# A minibinder against a Fibrobacter HIRAN domain

The starting design is a 63-residue minibinder with three helices, modelled with its second helix lying against a HIRAN domain-containing protein from Fibrobacter.

Target sequence: MTTELVNAGTAGGMLALLHGEGGLSIPVPFARSIRLLDSFVTGTFFVKGIESLAQKLREGDRLTLLREPDNRYDRYAIVVKDGAGNKLGYIPRKNNIVLANLMDAGKSIYATLTGKSSAYSSVNLSIGIFMEE

Starting design: MNIDGMTDDQLKALARILVRQLMKKKTGVEATDDEVEDGFHPLMVYMNGDPKAAVRFLQELLQ

Structure prediction before any mutation:
């Protein structure tokens, strides 16, 4: 009954779908996701071939977030990878402590691409960051 | 510039100067201190904390 109030086609995770921001796509079951914050991928201009990698990305693509706890400069470093495992960059420092603590506590956190553009002779990648329940 | 005798602190200071120069070259506008730090941090993460590698990389980009 309450599913009739969910607006099909609106973007967002499964939690957003339950709150009327997107269509529930039946019959494909999905884990529930909570949108935590909007961010971007930093350090992209250090990635060899970033322009080619970004050309293959589409808005809505799921990106992998992985902890680098042994990084000698930032113990909270979180690398961002595409679906093929290519490094795209890192989560900005201002966002990474809380996310790293959640990931280290066992929470499943991922990103989706929300936009891309060019700046500084490198690609800018905007992301939404989600936690799966 | 010869960086082989510089300490890590000197190299990090130089890297921040070079990040500022790179940002001005690419944008035409003087970066704020916060913007310089926002570029410096991911560079150092990428270089696994190696400030000499960071300076060498920035020098190549500024050529």
């Amino acid at each position: 009954m309450t599913t009739e109030l969910v607006n099909a086609g609106t973007a967002g995770g499964m939690l957003a779908l339950l709150h009327g921001e997107g269509g529930l796509s039946i019959p494909v079951p999905f884990a529930r996701s909570i949108r935590l914050l909007d961010s971007f991928v930093t350090g992209t201009f250090f990635v060899k071939g970033i322009e080619s990698l970004a050309q293959k990305l589409r808005e809505g693509d799921r990106l992998t977030l992985l902890r680098e706890p042994d990084n000698r400069y930032d113990r909270y470093a979180i690398v961002v990878k595409d679906g093929a495992g290519n490094k795209l960059g890192y989560i900005p420092r201002k966002n990474n402590i809380v996310l790293a603590n959640l990931m280290d506590a066992g929470k499943s956190i991922y990103a989706t691409l929300t936009g891309k553009s060019s700046a500084y002779s490198s690609v800018n990648l905007s992301i939404g960051i989600f936690m799966e329940e | 510039m010869n960086i082989d005798g510089m300490t890590d602190d000197q190299l990090k200071a130089l890297a921040r100067i070079l990040v500022r120069q790179l940002m001005k070259k690419k944008t035409g506008v003087e970066a704020t201190d916060d913007e310089v730090e926002d570029g410096f941090h991911p560079l150092m993460v990428y270089m696994n904390g190696d400030p000499k590698a960071a300076v060498r990389f920035l020098q190549e980009l500024l050529q």

All structures, and all verdicts on whether a mutation strengthens, weakens or maintains binding, are computed rather than measured.

Along helix 2, the binder's H41 and M44 meet target Y73, P42 rests on target T42 and G43, and V45 lies against target Y90. Binder L43 and Y46, joined by F57 from helix 3, gather around target F46. From helix 1, L22 reaches target F45 and T27 reaches target Y120.

Each mutant is made from, and compared with, the parent sequence, meaning the best design so far. Residues belong to the binder unless marked as the target's.

## Helix 2 and the target's loops

H41K replaces a histidine that lies against target Y73, D74 and R93 and hydrogen-bonds to the latter two. The mutant ranks lower, and its placement on the target is uncertain. Lysine probably cannot reproduce the ring's packing and hydrogen bonds, and its charge may be unwelcome beside target R93.

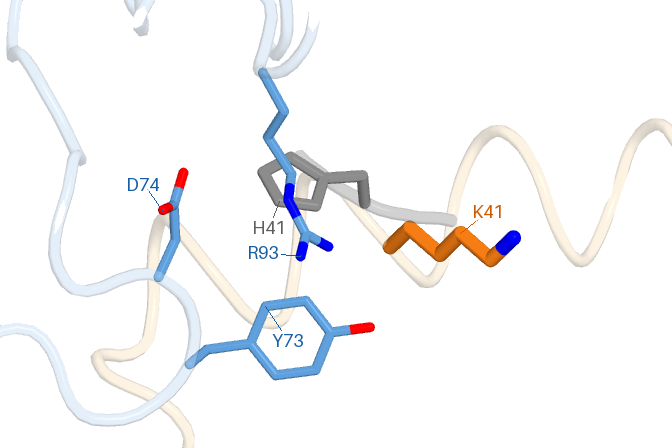
H41K beside target Y73, D74 and R93, with the old side chain gray, the new one orange and target residues blue. Here and below, any dashes link polar atoms that lie close in one sampled model; the text counts only contacts that most of the models share.

M44Y puts an aromatic ring where methionine rests on target Y73. This is predicted to diminish binding greatly. No reliable bound arrangement emerges, but the site may need a flexible side chain more than a rigid ring.

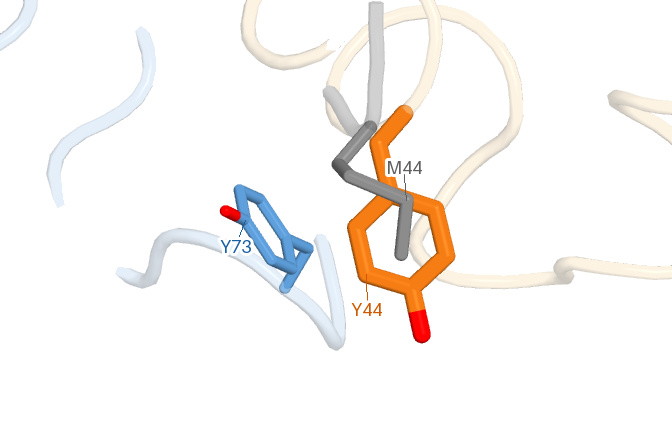
M44Y beside target Y73.

P42A removes the helix 2 proline that sits on target T42 and G43. The mutant ranks far higher and becomes the parent sequence. Alanine only grazes those residues and target F46. Elsewhere, K26 gains a backbone-to-backbone hydrogen bond with target S121, L22 reaches target F46, T27 shifts from target Y120 to F45, and H41 loses target D74. Proline restricts the backbone and lacks an amide hydrogen, so its removal plausibly lets the binder settle differently.

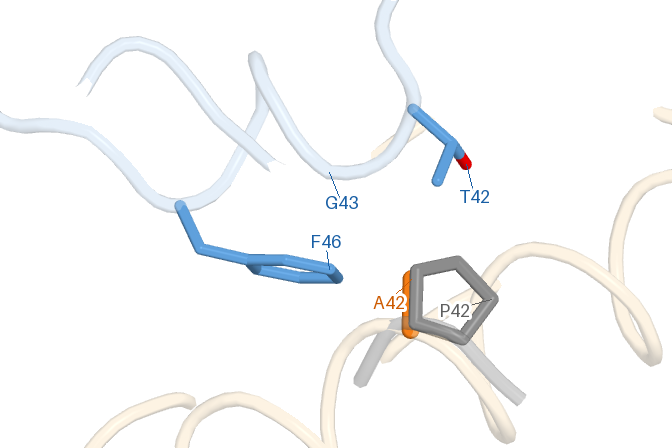
P42A with target T42, G43 and F46.

## Around target F45, Y73 and Y90

T27W, H41V and E60W come together. In the parent sequence, T27 contacts target F45, H41 hydrogen-bonds to target Y73 and R93, and E60 in helix 3 brushes target K48. The combination is computed to be highly unfavorable and yields no dependable model of the complex. Two bulky tryptophans or the missing histidine bonds could be responsible.

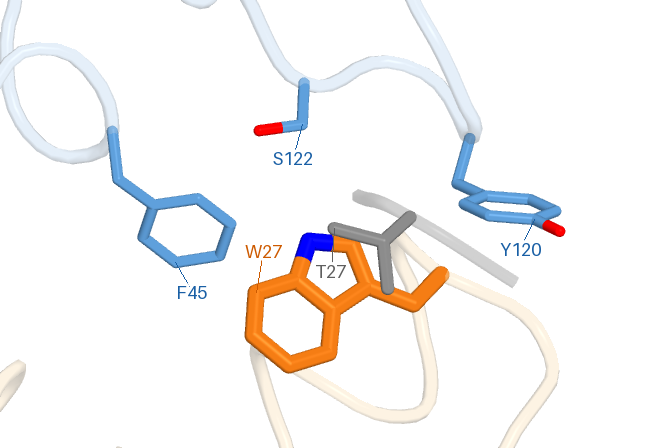
T27W with target F45, Y120 and S122.

Another mutant combines K25Y, T27F and V45D. K25 skims target S121, T27 meets target F45, and V45 sits against target Y73 and Y90 while its backbone hydrogen-bonds to target N71. The mutant ranks far lower and cannot be placed with confidence. Burying aspartate among aromatic rings could be costly, though the helix 1 mutations may also contribute.

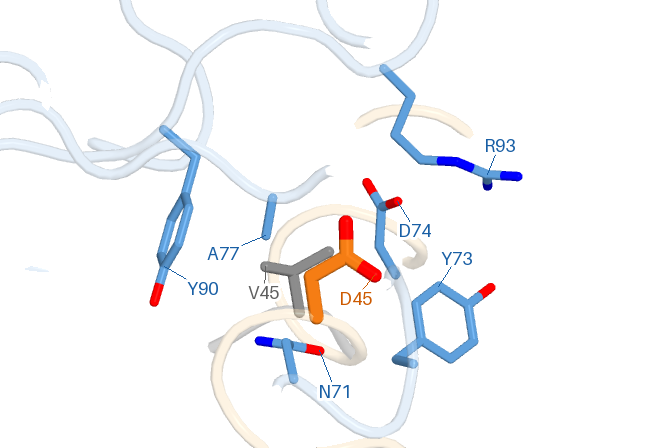
V45D, laid onto the parent's pose, with target N71, Y73 and Y90.

Y46M exchanges a helix 2 tyrosine that touches target G43, F46, V47, K87, G89 and Y90. It is predicted to boost binding and is carried forward. Methionine keeps only target F46 and Y90, while V19 gains contact with target F46. H41 recovers its hydrogen bond to target D74 and gives up those to target Y73 and R93. A pliable hydrophobic chain may fit these rings more comfortably, even though it touches less of the target.

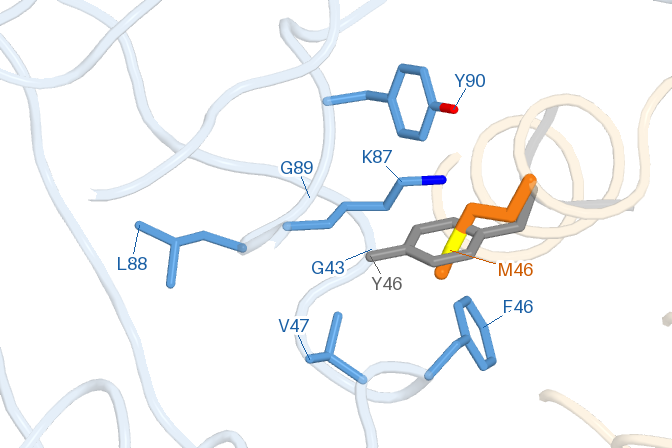
Y46M with target G43, F46, V47, K87 and Y90.

M46N turns that methionine, lying against target F46 and Y90, into a short amide. The mutant ranks lower. Asparagine keeps target Y90 and hydrogen-bonds to target K87 but loses target F46, suggesting that the polar bond does not repay the lost hydrophobic contact.

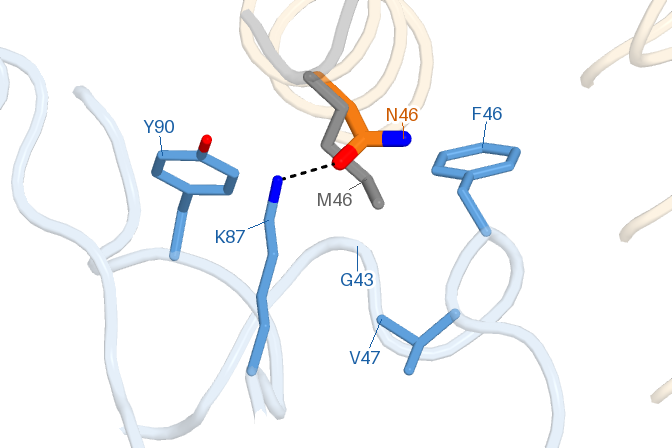
M46N with target F46, K87 and Y90.

## An outlying loop and the face of helix 2

M6L alters a loop residue with no lasting contact to the target. Predicted binding is essentially unchanged, and the parent sequence keeps M6. Leucine also stays clear of the target, as expected for a conservative swap outside the interface.

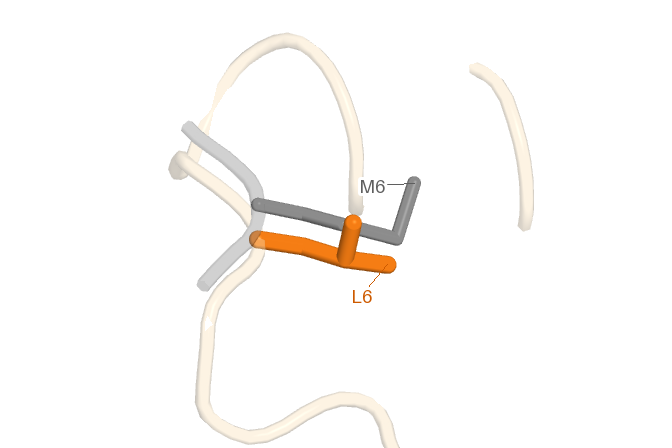
M6L, with no target residue close enough to draw.

M44F returns to the methionine on target Y73. The mutation is computed to be unfavorable. Phenylalanine still meets that tyrosine, so the contacts alone do not explain the drop. Since both aromatic replacements lose ground, methionine's slimmer, flexible shape seems to matter.

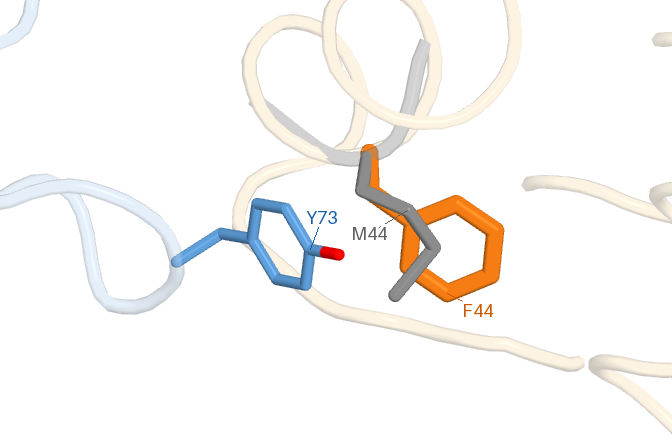
M44F beside target Y73.

L43F, V45I and M46E jointly alter helix 2, where L43 contacts target F46, V45 contacts target N71 and Y90, and M46 contacts target F46 and Y90. Predicted binding falls sharply. I45 adds packing against target N71, D74 and A77, and E46 forms a salt bridge with target K87 and a hydrogen bond to target Y90. However, V19, L22 and F57 all lose target F46. Uncovering that ring may outweigh the gains, although no single mutation can be blamed.

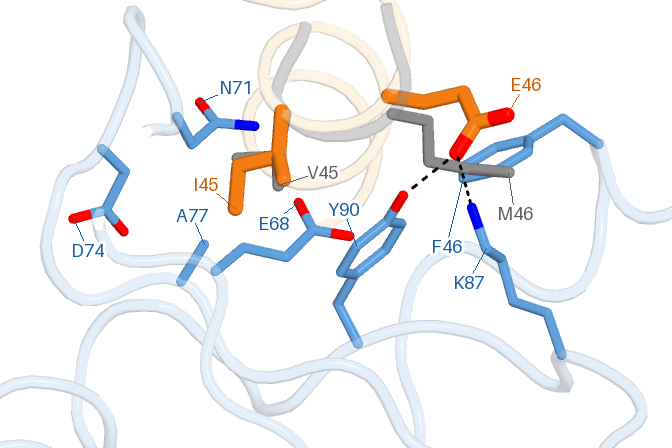
V45I and M46E with target F46, N71, D74, A77, K87 and Y90.

F40V, A42P and F57P change, respectively, a residue that grazes target Y73, one that rests on target T42, and one that lies against target F46 and K48. This mutant ranks lower. P42 touches target T42 and G43, but P57 makes no sustained contact, V19 and L22 lose target F46, and M23 loses target F45. Two prolines within helices plausibly disturb the packing, though their effects cannot be separated from that of F40V.

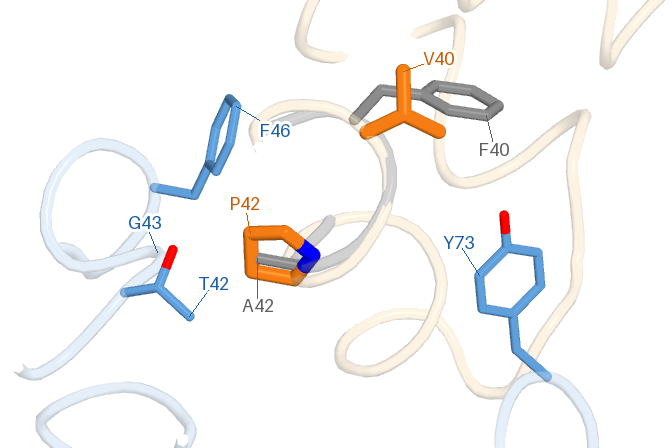
A42P and F40V with target T42, G43, F46 and Y73.

## The target surface from F40 to F46

G39E adds a side chain at a helix 2 glycine that has only a glancing contact with target F46. The mutation is computed to be favorable and joins the parent sequence. Glutamate lies along target F45 and F46 and hydrogen-bonds to the backbone of target G43. Its methylene groups probably cover the rings while its carboxylate accepts the bond, and replacing glycine may also steady the helix.

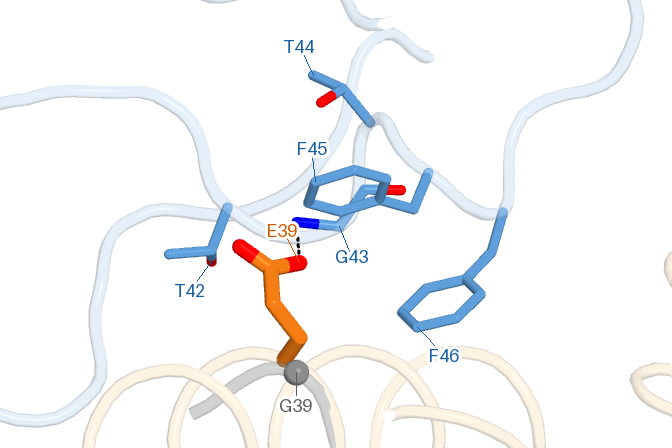
G39E with target G43, F45 and F46.

D38E lengthens the neighboring aspartate, which has no persistent target contact. The mutant ranks about level, so D38 stays. Glutamate reaches target T42 and P92 and hydrogen-bonds to the backbone of target R93. The cost of ordering and desolvating it may cancel those gains.

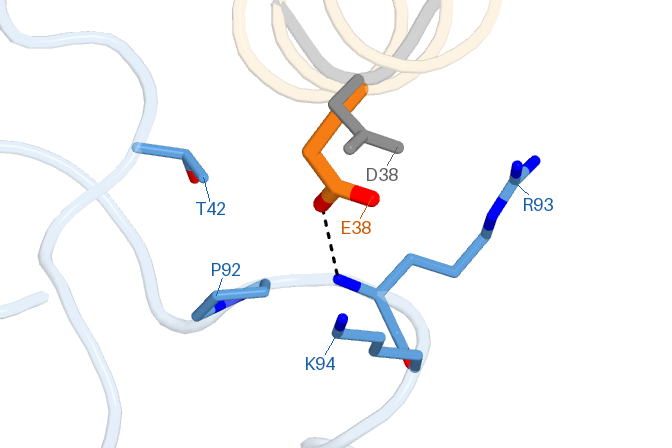
D38E with target T42, P92 and R93.

K26Y, F57L and L58V span helices 1 and 3. K26 leans on target F45 and S121 and pairs its backbone with target S121 and S122. F57 contacts target F46 and K48, and L58 contacts target F46. Together the mutations are computed to be roughly neutral, and the parent sequence stands. Y26 preserves the backbone bonds and adds packing on target S122, V58 keeps target F46, and L57 nearly withdraws. Each change may be harmless, or their effects may offset one another.

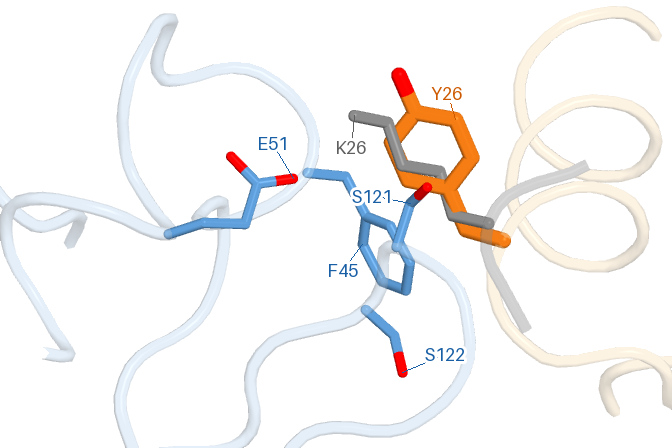
K26Y with target F45, E51, S121 and S122.

M23F enlarges a helix 1 methionine resting on target F45. The ranking hardly moves, and the mutation is not kept. Phenylalanine meets the same ring, with contacts both gained and lost elsewhere, so either hydrophobic side chain appears to serve.

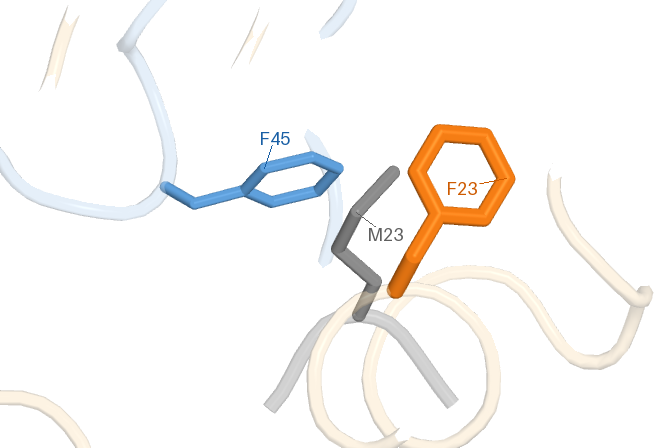
M23F beside target F45.

M23E gives the same position, next to target F45, a negative charge. It is predicted to diminish binding. Glutamate still touches the ring, but V19 loses target F46 and H41 no longer packs against target D74. A carboxylate is probably a poorer partner for this nonpolar surface, and unlike E39 it finds no compensating hydrogen bond.

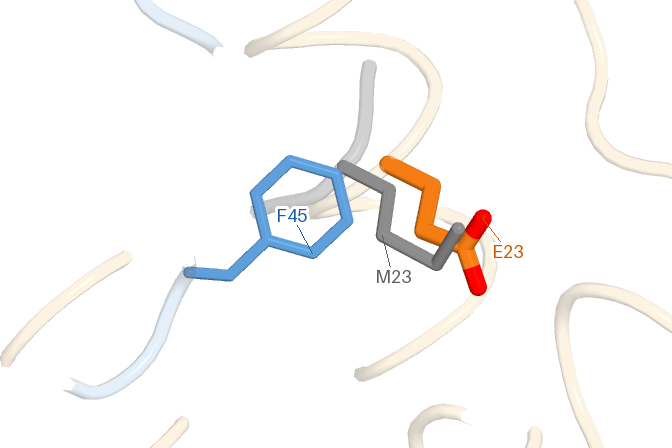
M23E beside target F45.

L22F replaces a helix 1 leucine that contacts target F46. Computed binding stays about the same, and L22 is retained. Phenylalanine spans target F45 and F46, while F57 loses target K48. Leucine apparently supplies enough hydrophobic surface already.

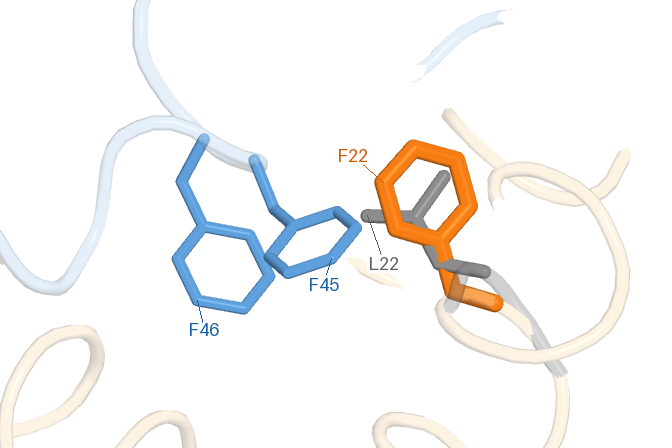
L22F with target F45 and F46.

A42Y places a large ring where alanine sits on target T42. The mutant ranks alongside the parent sequence, which keeps A42. Tyrosine extends over target T42, G43, Y90, P92 and R93, hydrogen-bonding to that arginine's backbone, but E39 loses its bond to target G43, perhaps an even trade. Because tyrosine is tolerated, proline's drawback here is more likely backbone geometry than size.

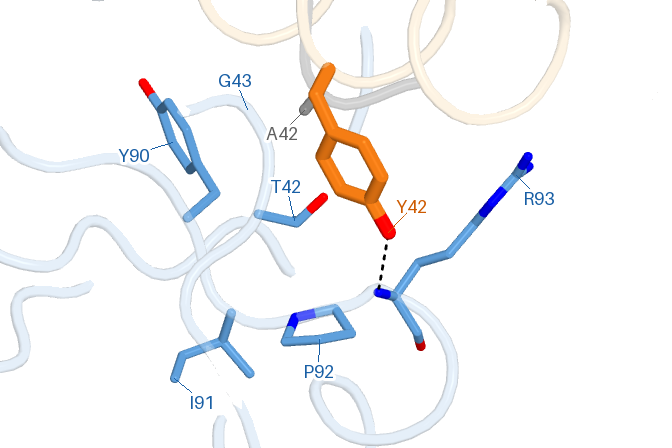
A42Y with target T42, G43, Y90, P92 and R93.

D38Q is combined with F57L and L58V. D38 has no stable partner on the target, F57 lies against target F46 and K48, and L58 touches target F46. The mutant ranks higher, and all three mutations are carried forward. Q38 settles on target F40 and T42, V58 holds target F46, and L57 only brushes target F46 and K48. The same helix 3 pair was neutral alongside K26Y, which hints that the uncharged glutamine helps, but no mutant tests it alone.

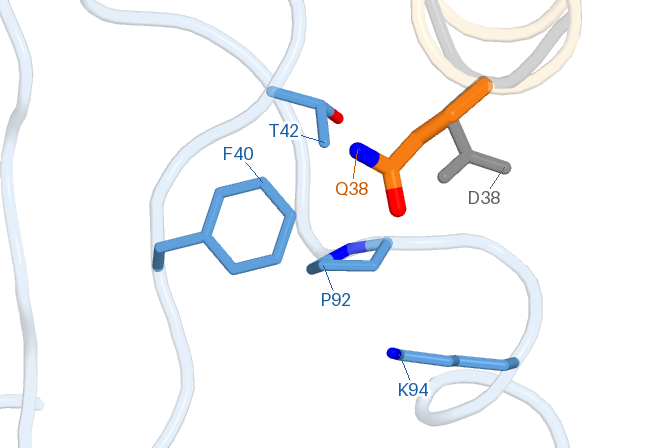
D38Q with target F40, T42, P92 and K94.

## The interface as a whole

The best design carries D38Q, G39E, P42A, Y46M, F57L and L58V. It ranks far higher than the start, and its interface is predicted with confidence.

Final design: MNIDGMTDDQLKALARILVRQLMKKKTGVEATDDEVEQEFHALMVMMNGDPKAAVRLVQELLQ

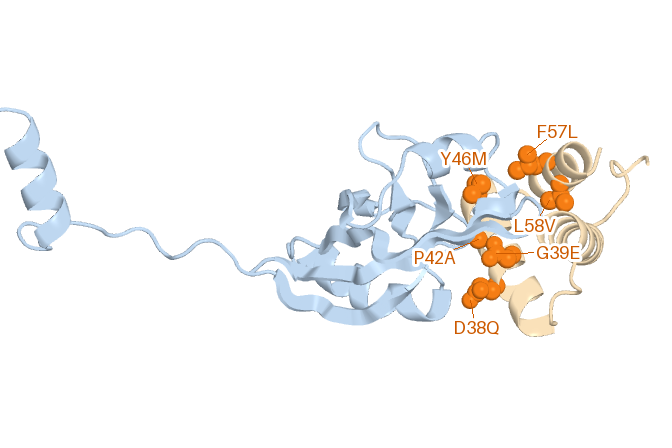
The final complex, with the target pale blue, the binder pale orange and side chains that differ from the start as orange spheres.

The predictions favor a binder that covers target F45 and F46 with nonpolar side chains, here V19, L22, M23, L43, M46, V58 and L61. Flexible methionine is preferred at position 44, against target Y73, and at position 46, against target F46 and Y90. Positions 22 and 23 also accept phenylalanine.

Around this core, the favored design makes specific polar contacts: E39 with the backbone of target G43, H41 with target D74, and the backbone at position 26 with target S121 and S122. It has alanine at position 42, valine at 45 beside target Y90, and glutamine at 38, whose individual benefit is less certain.

The predictions argue against proline at 42, lysine at 41, aromatic rings at 44, glutamate at 23 and asparagine at 46. Added hydrogen bonds or salt bridges do not assure a higher rank, especially when they come with less hydrophobic cover for target F46.